Biochemist: The target is methenyltetrahydrofolate cyclohydrolase from Alistipes sp.: MPKSTDAEKVLRTEAIQAATQYATEVPLRTMRVAYSAFDLLEAMAKDGNPNSLSDAGVGALAIRSAVYGAYMNVLINSADLKDLILAGNLTAEAQAIFEKTKEREISITDSIFKILKSRR

The starting minibinder is: MDKDRRERFRSNFSKQMALVAALIEALSALKKNSGPDDKTNDQFEKIKEELIELLSDLYEAIKKI

Structural biologist: All the structures and binding outcomes we discuss are computed, not measured.

Biochemist: The first round changes the binder's A to W at position 61, which rests against target Y22. How would you characterise the effect on binding?

Structural biologist: Neutral: predicted binding is about the same. Tryptophan keeps target Y22 and reaches A19, but the extra bulk brings no clear benefit, so alanine stays.

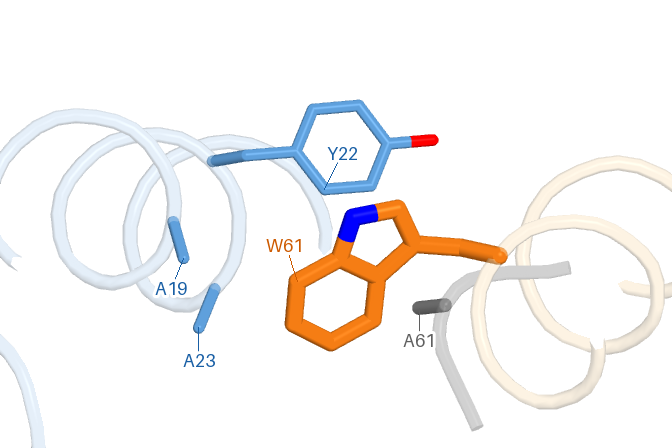
A to W at position 61, with the old side chain gray, the new one orange, and target A19, Y22 and A23 blue. Here and below, any dashes link polar atoms that lie close in one sampled model; the text counts only contacts that most of the models share.

Biochemist: Binder R5 only grazes target D80. Is R to N at position 5 bad news for binding?

Structural biologist: No, the prediction is neutral. Asparagine finds no lasting partner, which suggests the arginine's glancing contact matters little. The mutation is not kept.

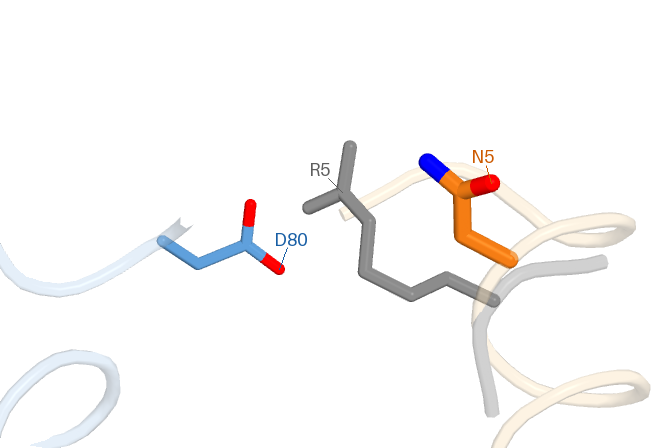
R to N at position 5, shown with target D80.

Biochemist: Binder L51 sits against target V33. Does the variant with L to S at position 51 lose affinity?

Structural biologist: Yes, predicted affinity falls. Serine hardly reaches target V33, probably leaving that hydrophobic side chain poorly covered. The starting design stands.

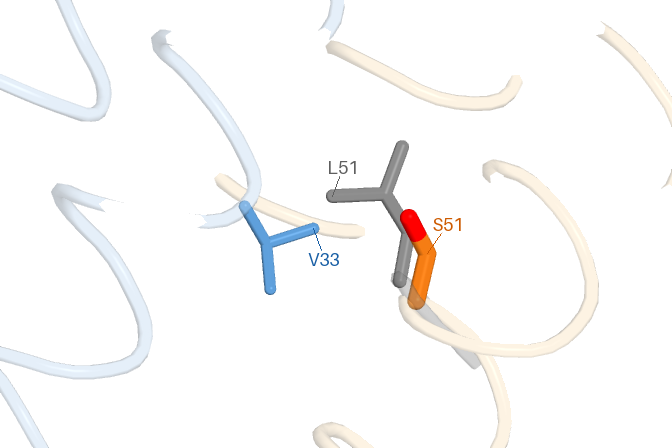
L to S at position 51, beside target V33.

Biochemist: What is the effect of Q to E at position 43, where the binder's second helix meets target L40?

Structural biologist: Modelled binding is essentially unaltered. Glutamate has a similar shape and still lies against target L40, so the charge seems tolerated. Glutamine stays.

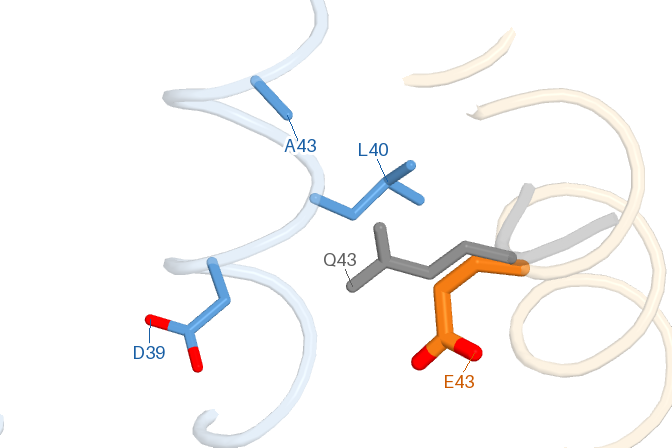
Q to E at position 43, with target D39, L40 and A43.

Biochemist: In the binder's first helix, L19 touches target S65 and A66. Is L to R at position 19 bad news?

Structural biologist: No, good news: predicted binding rises, making this the best design so far. Arginine keeps only target A66 and forms no salt bridge, so its own contacts don't explain the gain. Elsewhere, binder M1 and I65 reach target A19, and binder F13 reaches target V26, perhaps reflecting a small change in seating.

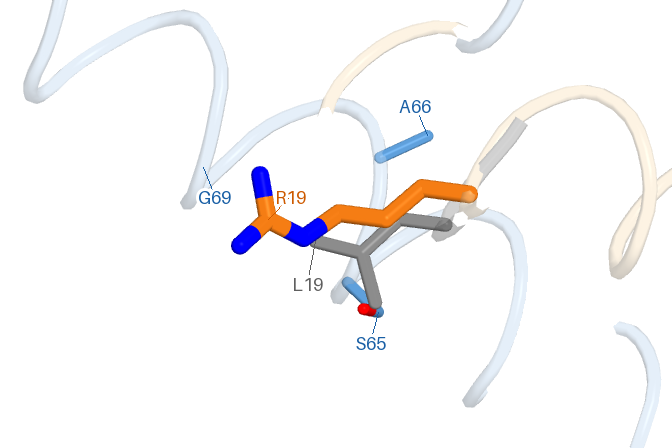
L to R at position 19, with target S65, A66 and G69.

Biochemist: In that design, binder F13 lies on target A23 and V26. Does F to N at position 13 cost affinity?

Structural biologist: Yes, a loss is predicted, so phenylalanine stays. Asparagine holds no stable contact, and is probably too small and polar to replace a ring on this nonpolar patch.

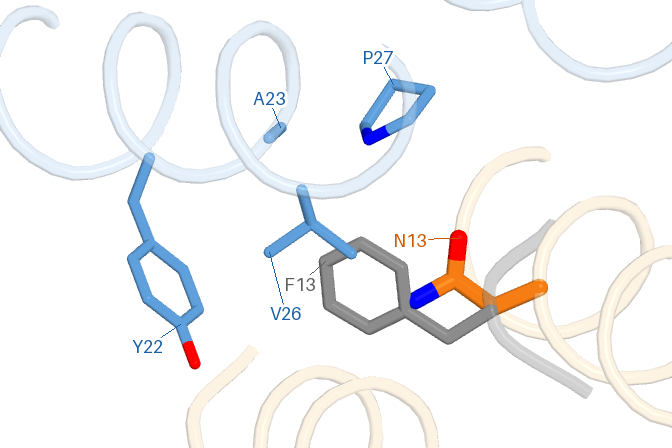
F to N at position 13, with target Y22, A23, V26 and P27.

Biochemist: Next come R to Q at position 5 and K to E at position 31. The old residues touch target I16 and M44, respectively. How would you describe the effect?

Structural biologist: Neutral: computed binding barely moves, and neither is kept. Glutamine only brushes target I16 and T20, while glutamate lets go of target M44. Both original contacts appear dispensable.

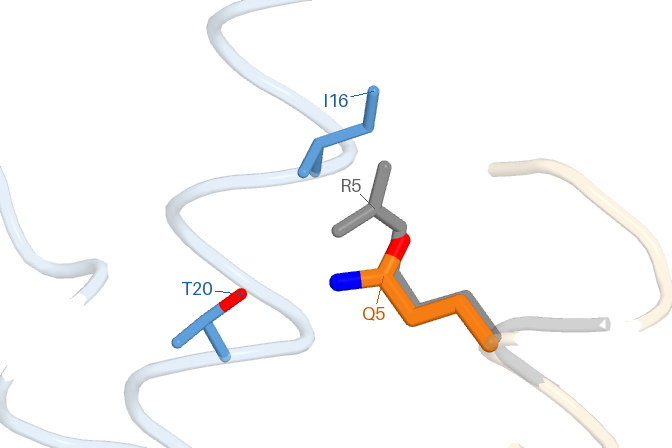
R to Q at position 5, near target I16 and T20.

Biochemist: Binder I47 contacts target A37 and L40, and binder A61 contacts target Y22. Is I to M at position 47, with A to L at position 61, bad news?

Structural biologist: Yes, predicted binding suffers, and both are dropped. Methionine adds target S36 and leucine adds target V26, but binder M1, R5 and F9 lose contacts with target I16 and A19. The new side chains may disturb the first helix's fit, though neither can be blamed individually.

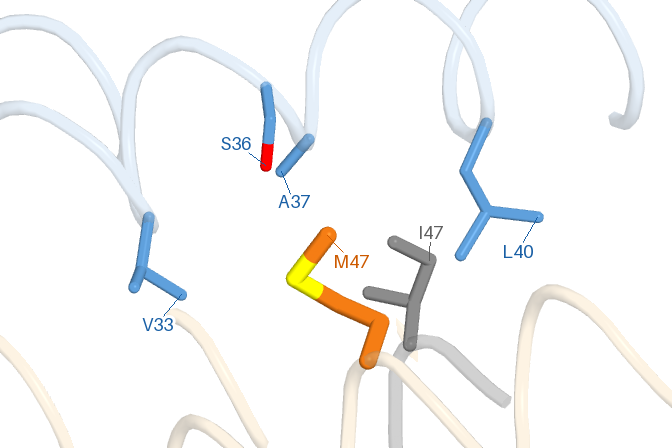
I to M at position 47, with target V33, S36, A37 and L40.

Biochemist: Binder N33 hydrogen-bonds to target S52 and D55, while binder E53 skims target R29. Do N to S at position 33 and E to Q at position 53 together lose affinity?

Structural biologist: No, they gain predicted affinity, and both join R19 in the best design so far. Serine bonds to target D55, touches N51 and uses its backbone to bond to N49. Nearby, binder S34 gains hydrogen bonds to target S52 and the M44 backbone, and binder D37 forms a salt bridge with target K46. The glutamine still only skims target R29. The richer polar network is a plausible cause, but neither mutation is tested alone.

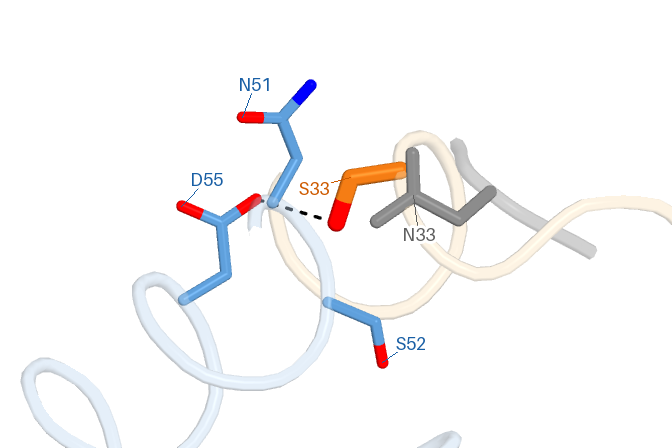
N to S at position 33, with target N51, S52 and D55.

Biochemist: Binder F44 leans on target L40 and M44. What does F to I at position 44 do?

Structural biologist: It leaves expected binding about level. Isoleucine loses target M44 but retains L40, so a smaller hydrophobic residue seems adequate. Phenylalanine stays.

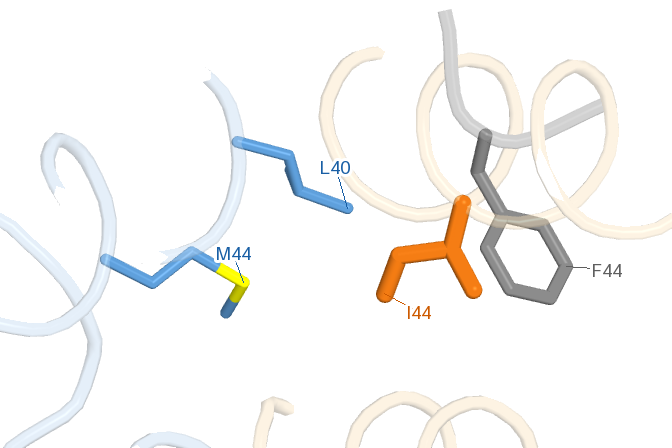
F to I at position 44, beside target L40 and M44.

Biochemist: Binder Q16 touches target P27 and hydrogen-bonds to T30 and N73. Is it bad news to combine Q to M at position 16 with F to Y at position 44, over target L40 and M44?

Structural biologist: Yes, predicted binding suffers greatly, and the pair is discarded. The binder cannot be placed reliably, so there are no new contacts to interpret. Losing the glutamine's amide or putting a hydroxyl against nonpolar residues could each contribute.

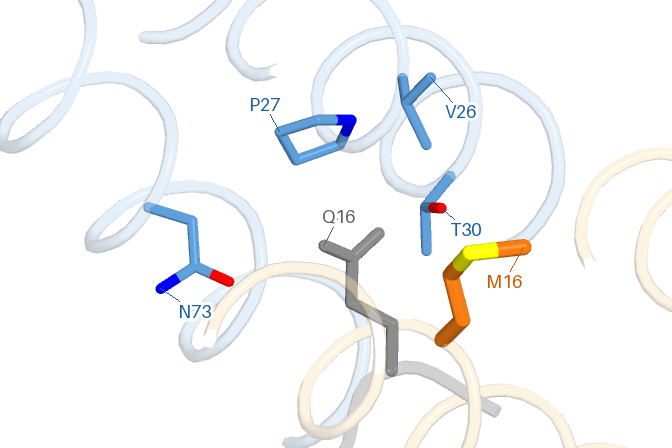
Q to M at position 16, overlaid on the earlier design's pose, with target V26, P27, T30 and N73.

Biochemist: Binder L54 nestles among target R29, T30 and V33. Does L to T at position 54 lose affinity?

Structural biologist: Yes, predicted affinity drops sharply, and no trustworthy bound arrangement emerges. Threonine is shorter, more polar and less suited to a helix, any of which might matter. Leucine stays.

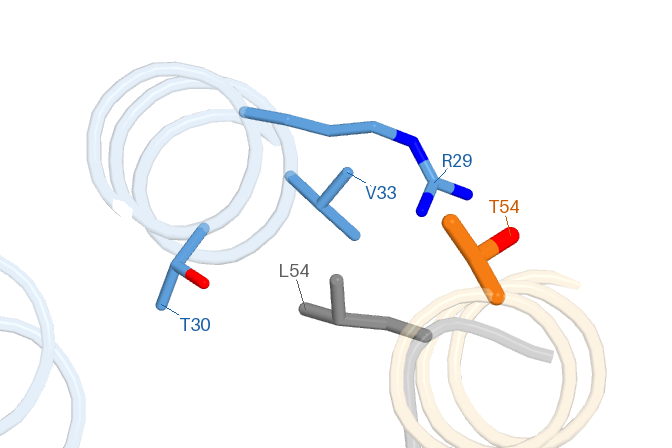
L to T at position 54, overlaid on the earlier design's pose, with target R29, T30 and V33.

Biochemist: L to S at position 51 comes up again, now in the best design so far, where leucine still meets target V33. What is the effect here?

Structural biologist: Strongly unfavourable in the prediction, so it is dropped. Serine again scarcely reaches target V33, and this time binder M1, R5 and F9 also lose contacts. The leucine may help seat the binder as a whole.

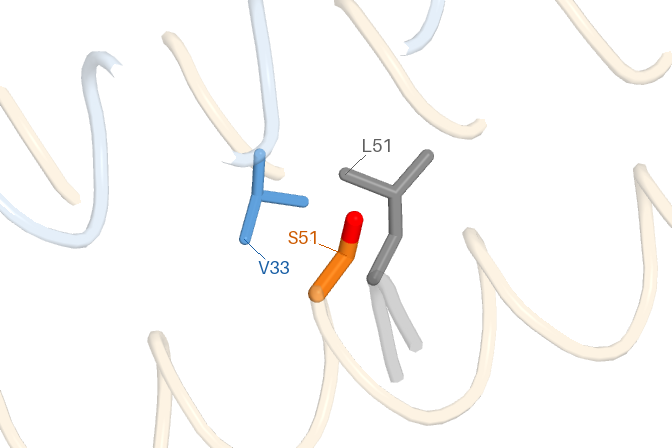
L to S at position 51, shown with target V33.

Biochemist: Now take Q to F at position 16 and R to Y at position 19. Glutamine engages target P27, T30 and N73, and arginine touches target A66. Bad news?

Structural biologist: Yes, modelled binding is far weaker, and neither is kept. Phenylalanine contacts target P27 and T30 without the hydrogen bonds, while tyrosine lies on target A66 and G69. Lost polar pairing or crowding by the rings could be responsible, but this round cannot separate them.

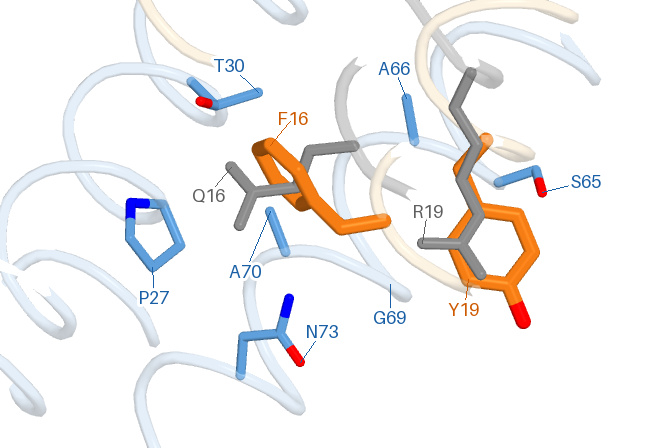
Q to F at position 16 and R to Y at position 19, with target P27, T30, S65, A66, G69, A70 and N73.

Biochemist: Back at the leucine facing target V33, does L to V at position 51 give up affinity?

Structural biologist: Yes, computed affinity declines, so leucine remains. Valine is hydrophobic, yet like serine it makes only marginal contact with target V33. That suggests this position needs reach as well as nonpolar character.

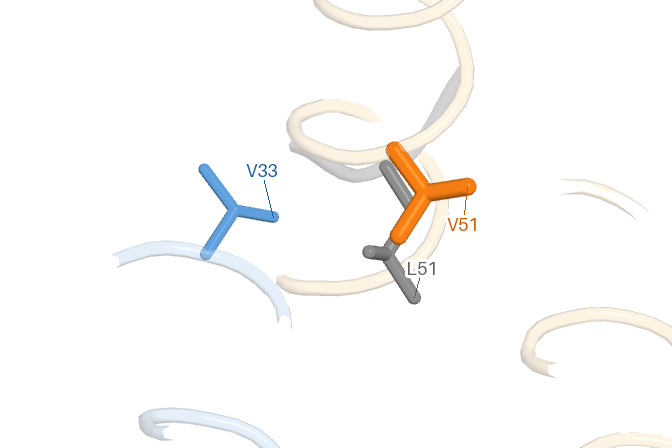
L to V at position 51, beside target V33.

Biochemist: How would you characterise Q to L at position 16 alone, replacing the residue that touches target P27 and bonds to T30 and N73?

Structural biologist: Unfavourable: predicted binding weakens, and glutamine stays. Leucine touches target P27 and A70, but its side chain cannot hydrogen-bond. A need for polar pairing here would also fit the methionine and phenylalanine variants.

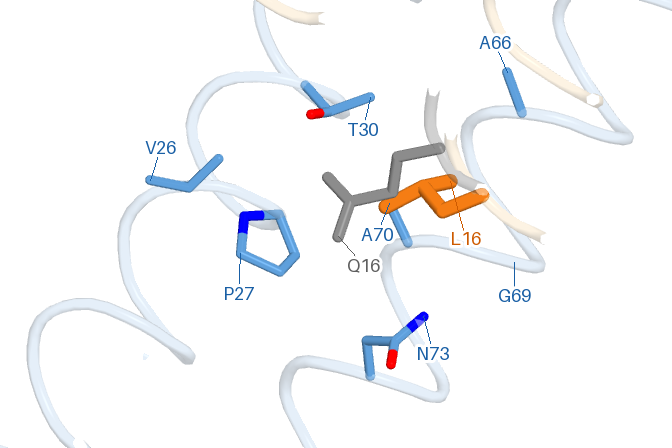
Q to L at position 16, with target V26, P27, T30, A66, G69, A70 and N73.

Biochemist: Binder F9 covers target A19, A23 and N77, and binder F44 covers target L40 and M44. Is F to I at position 9, with F to Q at position 44, bad news?

Structural biologist: Yes, expected binding falls steeply, and both are rejected. The binder's placement is too uncertain to assign contacts. Removing a ring from each helix probably costs hydrophobic packing, though each mutation's share is unknown.

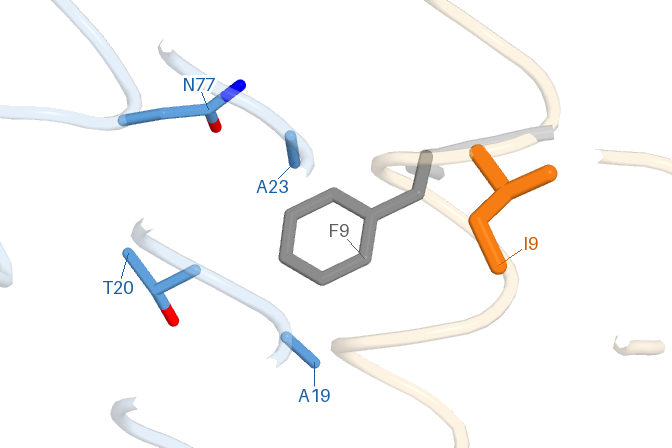
F to I at position 9, overlaid on the earlier design's pose, with target A19, T20, A23 and N77.

Biochemist: Binder T40 sits against target A43 and M44. Does T to K at position 40 lose affinity?

Structural biologist: Yes, the predicted loss is large, so threonine stays. With no dependable model of the complex, I can only suggest that a long, charged lysine fits poorly against those nonpolar residues.

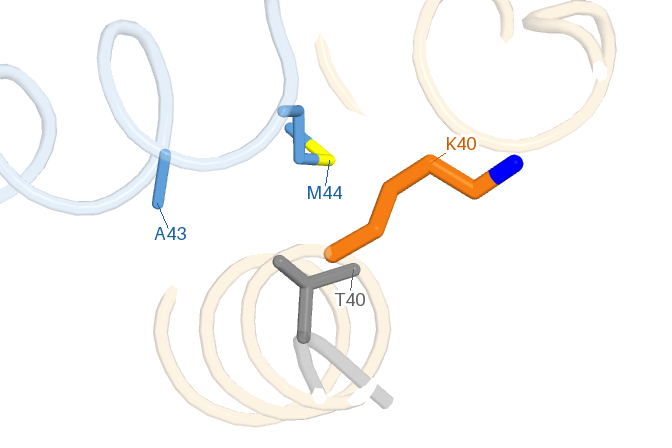
T to K at position 40, overlaid on the earlier design's pose, with target A43 and M44.

Biochemist: Which design comes out best overall?

Structural biologist: The one carrying L to R at position 19, N to S at position 33 and E to Q at position 53. It is predicted to bind far better than the start, with a confidently modelled interface. Its sequence is: MDKDRRERFRSNFSKQMARVAALIEALSALKKSSGPDDKTNDQFEKIKEELIQLLSDLYEAIKKI

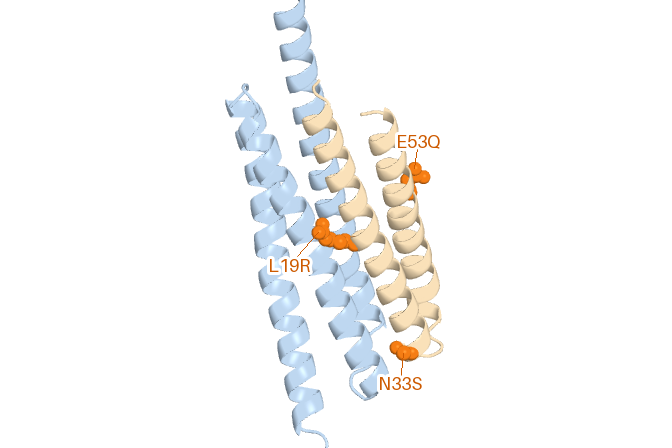
The whole final complex, with the target pale blue, the binder pale orange and the side chains that differ from the start as orange spheres.

Biochemist: So what does this target want from a binder?

Structural biologist: The predictions favour two helices laying substantial hydrophobic side chains across a surface rich in alanine and other nonpolar residues. The clearest cases are binder F13 on target A23 and V26, and binder L51 and L54 around target V33. Binder F9 may matter too, but only changes as part of a pair, while position 44 accepts phenylalanine or isoleucine. Binder L23, L27 and L30 extend the packing, although they go untested.

Among polar residues, the predictions favour glutamine at binder position 16, bonding to target T30 and N73, and arginine over leucine at binder position 19. They also favour binder S33 and Q53 taken together, with binder S33, S34 and D37 forming a network around target K46, N49, S52 and D55.

Binder positions 5, 31 and 43 tolerate the mutations tried, and extra bulk at 61 shows no benefit. The predictions argue against shortening the hydrophobic side chains at 13, 51 and 54, making 16 nonpolar, or replacing the compact threonine at 40 with lysine.